Interviewer: The target is an auto-transporter adhesin head GIN domain-containing protein from Sphingobacterium: MKLFSVFLFFIALQSCTVQRIGKKEKGSLYINTSIPAHSSLAISTEDASPFSIETKKSSTGRLKILNESEEIEMEKDKTFTLNVNQKGNIVFLNQSDQGTNIQLRVYNHTSKIIQKTNLIH

The starting design is an 81-residue minibinder: QEPYLEGIIIVVIKKKGKPPKVIAYNLQGEEVDFPEGLSKEYFKKLAEEESDFPIEIFIYSKKGKFPFNDKLINKLLSELQ

Co-folded model of the target and the binder:
């Protein structure tokens, strides 16, 4: 790949929603996704079984985690490690006017991981 | 179809030991013809970078115009699981 092409690729990434999904380490699912403005993102297991999640926000956009009746305000570049036991479902809430990128590592899951995005209203 | 990423989602699937796949989808998650303004070879070259992951999936869409399509994302997550 030419150096100039790599530069244009990075510029395009700043203009685009980019998600890199990779699987490395035994049983870990890595998701890099965007949560639209005024939207929630739910991460769950298909059979509602428990799982663990490691997550980080790299932007200044305001995000809250709703997990097991707890509400956690995410801080930029701070990693949160959580166990998701209640119905195998965790929610990220974006109440801001801007889409916000989030990084996830899902592990200790025993069934298929599914995501769902909803508008907040 | 619009040329660029207007209404288009570009997916690159890289599996260790196999040539990369480059696929275009519309906002409904349906496969469509690759946009004339973009090159599959450009995206294939981007995916030729070394990686420790056995599978990598890249999604390119126009910022602010493409809320994630849950059906497509879950289809791609299934490729990893």
């Amino acid at each position: 790949m030419k150096l100039f092409s790599v530069f244009l690729f990075f510029i395009a990434l700043q203009s685009c929603t980019v998600q890199r999904i990779g699987k490395k380490e035994k049983g870990s699912l890595y998701i890099n996704t965007s949560i639209p403005a005024h939207s929630s993102l739910a991460i769950s297991t298909e059979d509602a079984s428990p799982f663990s999640i490691e997550t980080k926000k790299s932007s200044t956009g305001r995000l809250k985690i709703l997990n097991e009746s707890e509400e956690i305000e995410m801080e930029k570049d701070k990693t949160f490690t959580l166990n998701v036991n209640q119905k195998g479902n965790i929610v990220f809430l974006n109440q801001s006017d801007q889409g916000t990128n989030i990084q996830l590592r899902v592990y200790n899951h025993t069934s298929k991981i599914i995501q769902k995005t909803n508008l907040i209203h | 179809q619009e040329p660029y990423l207007e209404g288009i989602i570009i997916v690159v699937i890289k599996k260790k030991g196999k040539p990369p796949k480059v696929i275009a989808y519309n906002l409904q998650g349906e496969e469509v013809d690759f946009p004339e303004g973009l090159s599959k070879e450009y995206f294939k070259k981007l995916a030729e970078e070394e990686s420790d992951f056995p599978i990598e999936i890249f999604i390119y869409s126009k910022k602010g115009k493409f809320p994630f399509n849950d059906k497509l994302i879950n289809k791609l997550l299934s490729e990893l699981q």

How does it sit?

Designer: Mainly through its second helix. Binder D70, N74, S78 and the terminal Q81 line target residues K112 to T117, while L77 rests on target I21, L29 and I31. Loops add contacts through binder F53 and F68. All structures and binding changes here are computed predictions, not observations.

Interviewer: Binder K45, in the first helix, has no steady target contact, and I57, in the third strand, grazes target Q19 and I21. Would you expect K45V/I57W to loosen the hold?

Designer: Yes, the predicted hold is far looser, and no reliable pose emerges. Tryptophan may be too bulky there, though either replacement could be responsible.

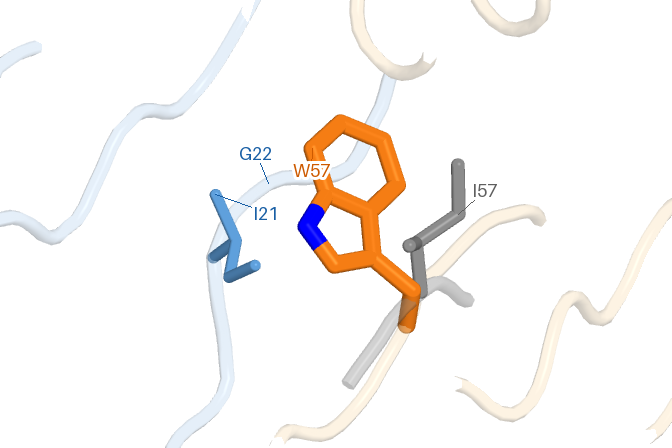
Binder I57W, with the old side chain gray, the new one orange, and target I21 and G22 blue. In every panel, a dashed line is a polar contact in that particular model; the description keeps to bonds found in a majority of the models.

Interviewer: Binder strand residue I55 brushes target I21, and loop residue K63 brushes target S15. Is binding increased, decreased or unchanged by I55F/K63T?

Designer: Decreased, in the prediction. F55 lies against target I21 and pairs with its backbone, while T63 has no lasting contact. Those contacts don't explain the decline.

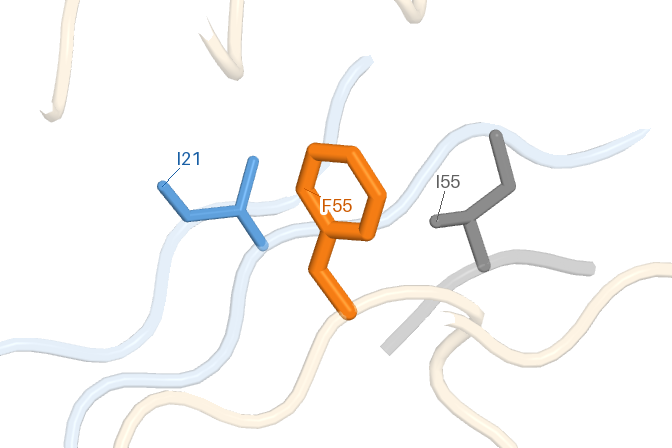
Binder I55F beside target I21.

Interviewer: Binder loop residue P67 skims target P36, and L77 sits on target I21, L29 and I31. True or false: P67L/L77I boosts affinity.

Designer: True, predicted affinity rises, and this becomes the baseline, the design that further replacements build on. I77 keeps target I21 and L29, while L67 has no steady partner. The binder shifts, bringing I57, Y60 and F66 onto target I21, F10 and L119 respectively, so the benefit may lie in overall seating.

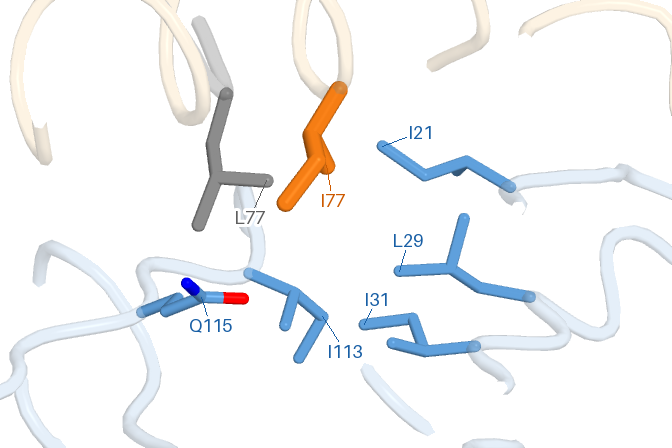
Binder L77I among target I21, L29 and I31.

Interviewer: Binder F53 now lies against target R20, I21, Y30 and N32. Would F53D loosen the hold?

Designer: Yes, the modelled hold weakens greatly, with no dependable pose. Aspartate probably cannot replace the ring's broad packing in this arrangement.

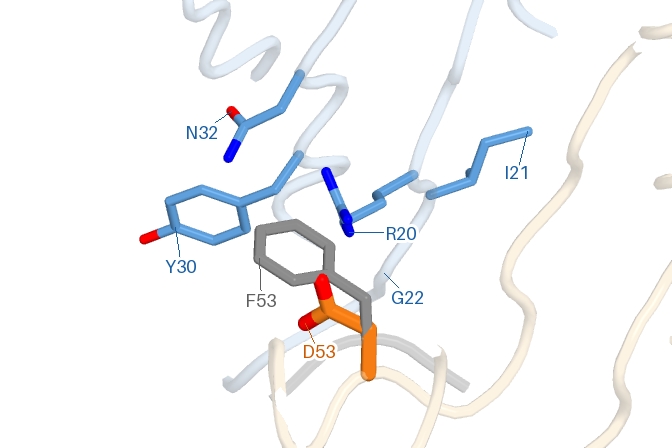
Binder F53D with target R20, I21, Y30 and N32.

Interviewer: Binder loop residue I8 touches target F9, L67 has no steady contact, and N74 meets target I114 and Q115, hydrogen-bonding to the latter's backbone. How would you classify I8D/L67I/N74Q?

Designer: Predicted binding decreases. Q74 bonds to the backbone of target I113 and Q115, but D8 and I67 lack steady partners, and the pose shifts. Losing the hydrophobic contact with target F9 may contribute.

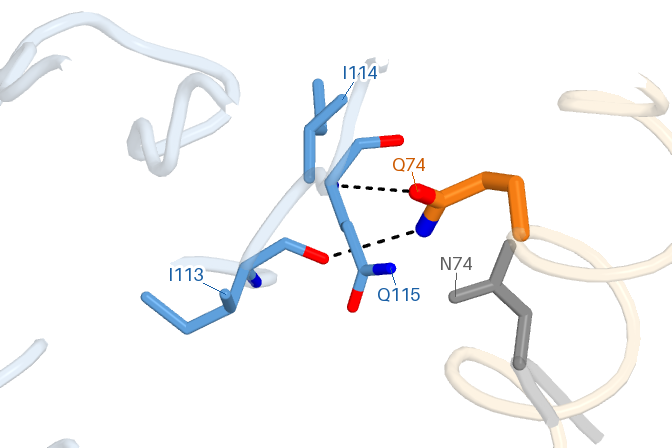
Binder N74Q beside target I113, I114 and Q115.

Interviewer: Binder I55 pairs backbone to backbone with target I21. True or false: I55D raises affinity.

Designer: True, computed affinity goes up, giving a new baseline. D55 pairs with target K23 instead. In the shifted pose, binder D52 forms a salt bridge with target R20, and E50 gains a backbone hydrogen bond there. Aspartate may suit this lysine-rich stretch, although its own bond runs through the backbone.

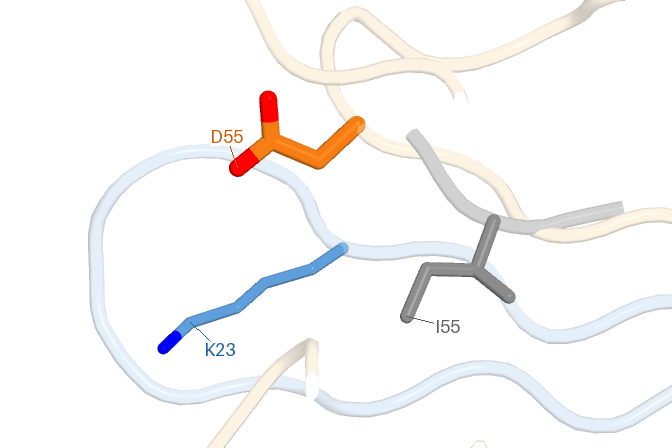
Binder I55D beside target K23.

Interviewer: Binder D70 forms a salt bridge with target K116 and bonds to target T117's backbone. L76, on the same helix, grazes target I21. Would you expect D70V/L76E to weaken the grip?

Designer: Yes, the predicted grip is much weaker, and the placement is uncertain. Valine cannot make aspartate's polar bonds, and glutamate puts charge near a hydrophobic residue, so either could hurt.

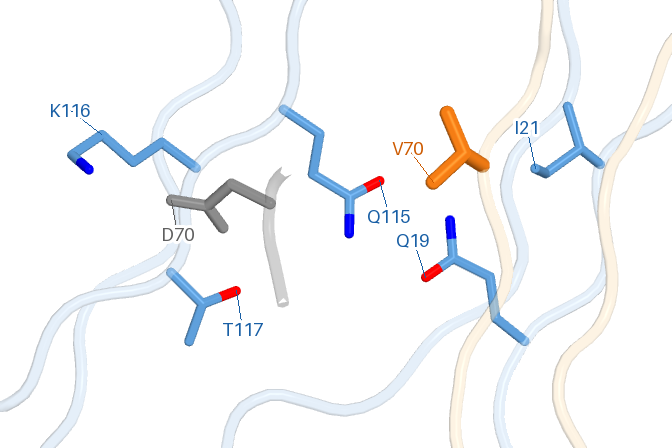
Binder D70V with target Q115, K116 and T117.

Interviewer: Binder F53 now covers target G22, K24 and Y30. Strand residue S61 pairs with target C16 and touches target V18, and D70 holds target K116 and T117. Classify the effect of F53D/S61G/D70N.

Designer: Modelled binding decreases. In a shifted pose, D53 forms a salt bridge with target K23, G61 pairs with target T17, and N70 bonds to target T117. These apparently fail to offset the lost ring and the lost bridges to target K116 and R20.

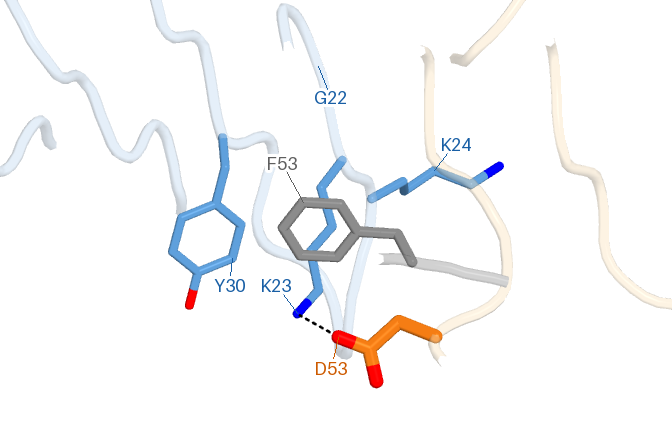
Binder F53D among target G22, K23, K24 and Y30.

Interviewer: Binder strand residue E56 bridges to target R20 and touches target G22, while D70 bridges to target K116. True or false: E56G/D70T improves affinity.

Designer: False; predicted affinity falls sharply. G56 only brushes target I21 and G22, and T70 merely rests on target K116. Removing both acids probably costs more than binder E50's new bridge to target R20 returns.

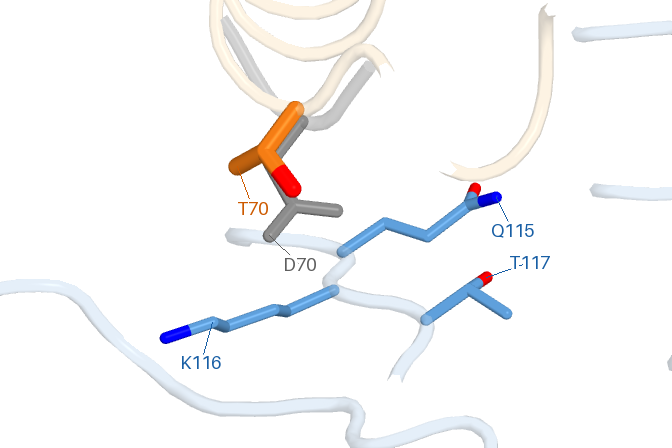
Binder D70T beside target Q115, K116 and T117.

Interviewer: Binder loop residue S51 skims target R20, D55 pairs with target K23, and D70 holds target K116 and T117. Would S51D/D55E/D70T loosen the hold?

Designer: Yes, by a wide predicted margin. D51 has no steady contact, E55 pairs with target K24, and T70 touches target K116 without aspartate's polar bonds. Both that loss and the altered strand pairing could matter.

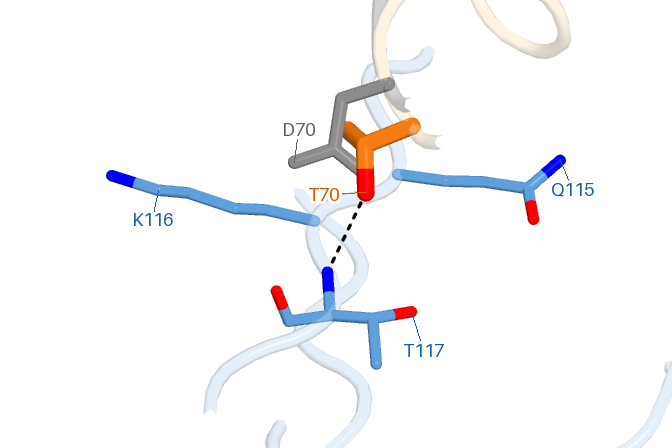
Binder D70T with target Q115, K116 and T117.

Interviewer: Binder L46, in the first helix, has no steady contact, E56 bridges to target R20, and strand residue I59 pairs with and packs against target V18 and Q19. How do you classify L46F/E56D/I59Q?

Designer: Computed binding is greatly decreased. F46 reaches target V18, D56 keeps the bridge, and Q59 still pairs with target Q19. However, the pose moves, and binder E50 and D52 lose their bonds to target R20. Position 59 may need isoleucine's branched, nonpolar shape to seat the strand.

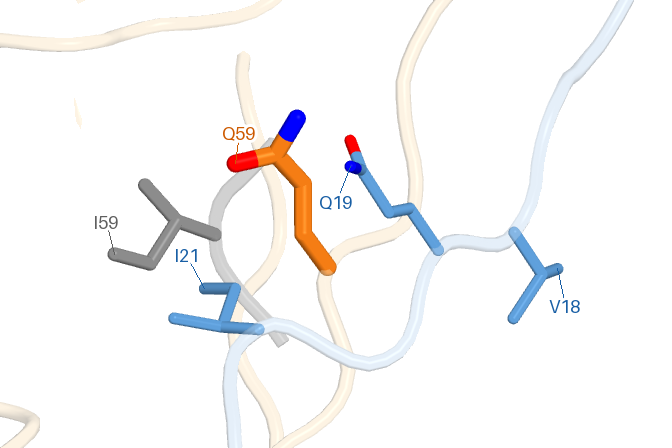
Binder I59Q near target V18, Q19 and I21.

Interviewer: Binder L67 now touches target S34 and P36, with a backbone bond to target T117. In the second helix, S78 bonds to target K112, and L80 covers target I21 to K23. True or false: L67Y/S78P/L80G boosts affinity.

Designer: False; expected affinity drops steeply, with no trustworthy pose. Proline and glycine both tend to destabilize helices, a plausible cause, though tyrosine's part is unknown.

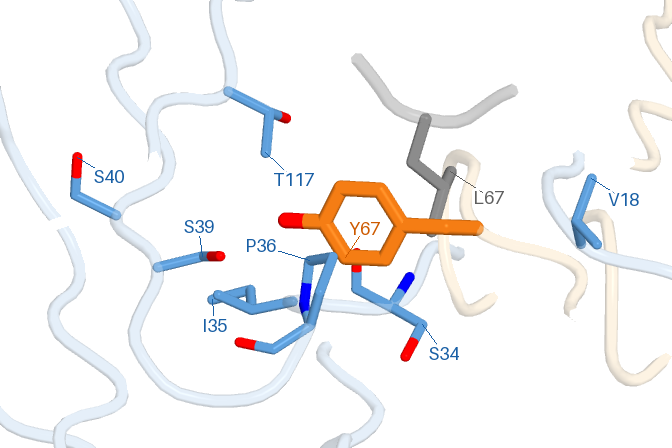
Binder L67Y with target S34, P36 and T117.

Interviewer: In the binder's loops, P54 touches target K24, and F68 touches target P36 and T117 to L119. I59 lies along target V18 and Q19. Would P54E/I59N/F68N weaken the hold?

Designer: Yes, the predicted hold is far weaker. As the pose shifts, E54 loses contact, N59 bonds to target Q19, and N68 keeps only target P36. Polar side chains probably make poor substitutes for this nonpolar packing.

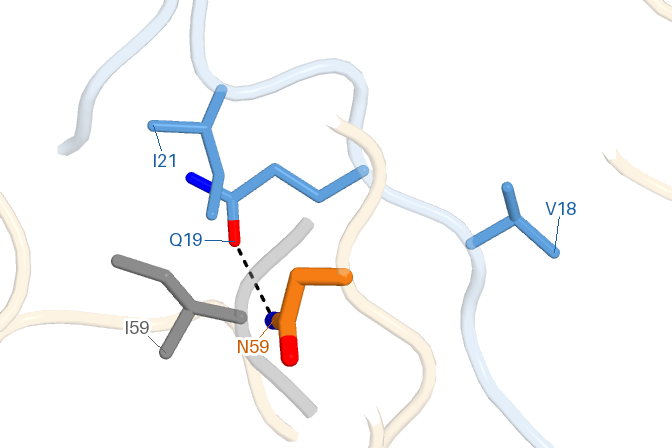
Binder I59N near target V18, Q19 and I21.

Interviewer: Binder E2, near the chain's start, has no steady partner, I57 pairs with target I21, and helix residue I73 touches target Q115. Classify E2D/I57V/I73W.

Designer: Predicted binding decreases. D2 grazes target A12 and S15, V57 pairs with target I21 and G22, and W73 adds target I31, T33 and I114. Binder F53, though, leaves target Y30, and D55 changes partners. The larger ring may gain local contact at the expense of overall fit.

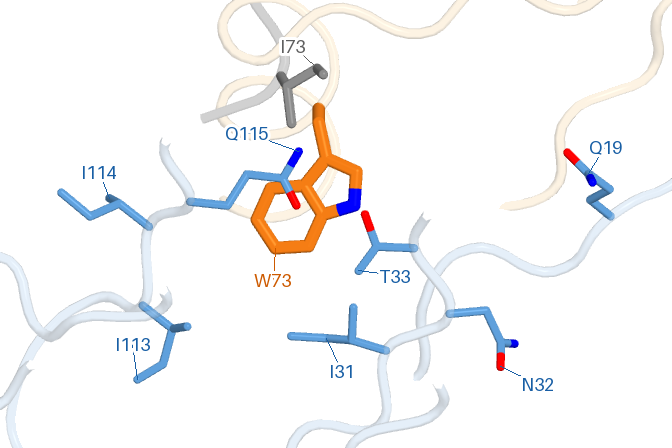
Binder I73W among target I31, T33, I114 and Q115.

Interviewer: Binder D55 pairs with target K23, while E56 and D70 bridge to target R20 and K116. True or false: D55E/E56W/D70P raises affinity.

Designer: False; modelled affinity plunges, and no pose is convincing. Two bridging acids disappear and proline may disturb the helix, but the causes cannot be separated.

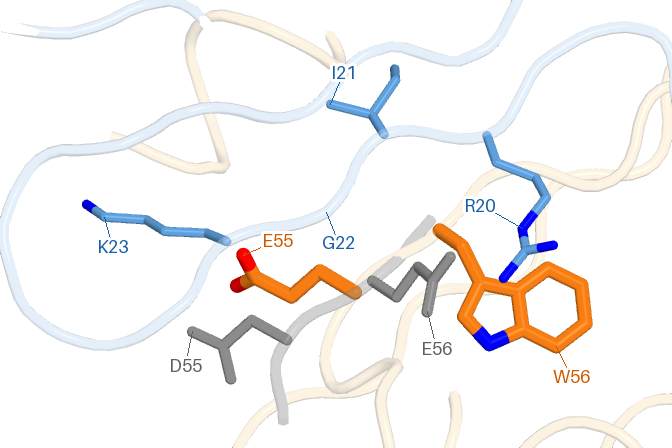
Binder E56W and D55E with target R20, I21, G22 and K23.

Interviewer: Binder L46 and E49, in the first helix, lack steady contacts, and loop residue F66 brushes target V18. Would you expect L46K/E49F/F66Y to loosen the hold?

Designer: No, the predicted hold tightens, making this the baseline. Y66 nestles against target T17, Q19, S34 and N101, hydrogen-bonding to the last. Binder G64 and L67 gain backbone bonds to target T17 and Q19, though S78 loses its bond to target K112. K46 and F49 make no steady contact, so tyrosine's hydroxyl is a plausible contributor, but no design isolates it.

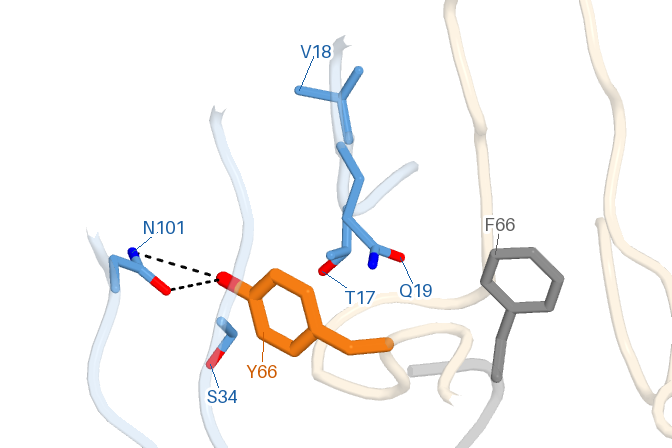
Binder F66Y among target T17, Q19, S34 and N101.

Interviewer: Which design comes out best overall?

Designer: That one, predicted to bind far better than the start. It carries L46K/E49F/I55D/F66Y/P67L/L77I: QEPYLEGIIIVVIKKKGKPPKVIAYNLQGEEVDFPEGLSKEYFKKKAEFESDFPDEIFIYSKKGKYLFNDKLINKLISELQ

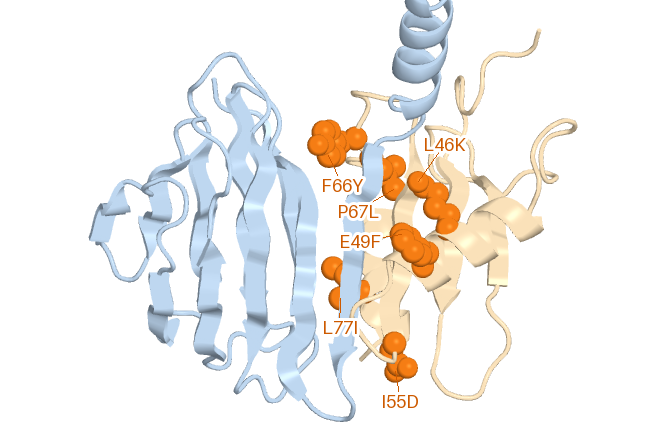
The whole final complex, with the target pale blue, the binder pale orange and side chains that differ from the start as orange spheres.

Interviewer: What does this target want from a binder?

Designer: The predictions favor a strand whose backbone pairs with the target's: binder D55, I57, I59 and S61 against target K23, I21, Q19 and T17. They also favor acids facing the target's basic residues, with binder D52 and E56 at target R20 and D70 near target K116 and T117.

Around that strand, they favor a ring at binder position 53 against target K24 and Y30, a hydrogen-bonding tyrosine at 66, and nonpolar I77 and L80 over target I21, with N74 bonding to target Q115's backbone.

The evidence is cleanest for phenylalanine at 53 and aspartate at 55, where replacements come singly. More tentatively, the predictions argue against removing the acids at 56 and 70, polar residues at 59, tryptophan at 57 or 73, and helix breakers in the second helix. Extra contact at one position is no guarantee of better predicted binding when the rest of the interface moves.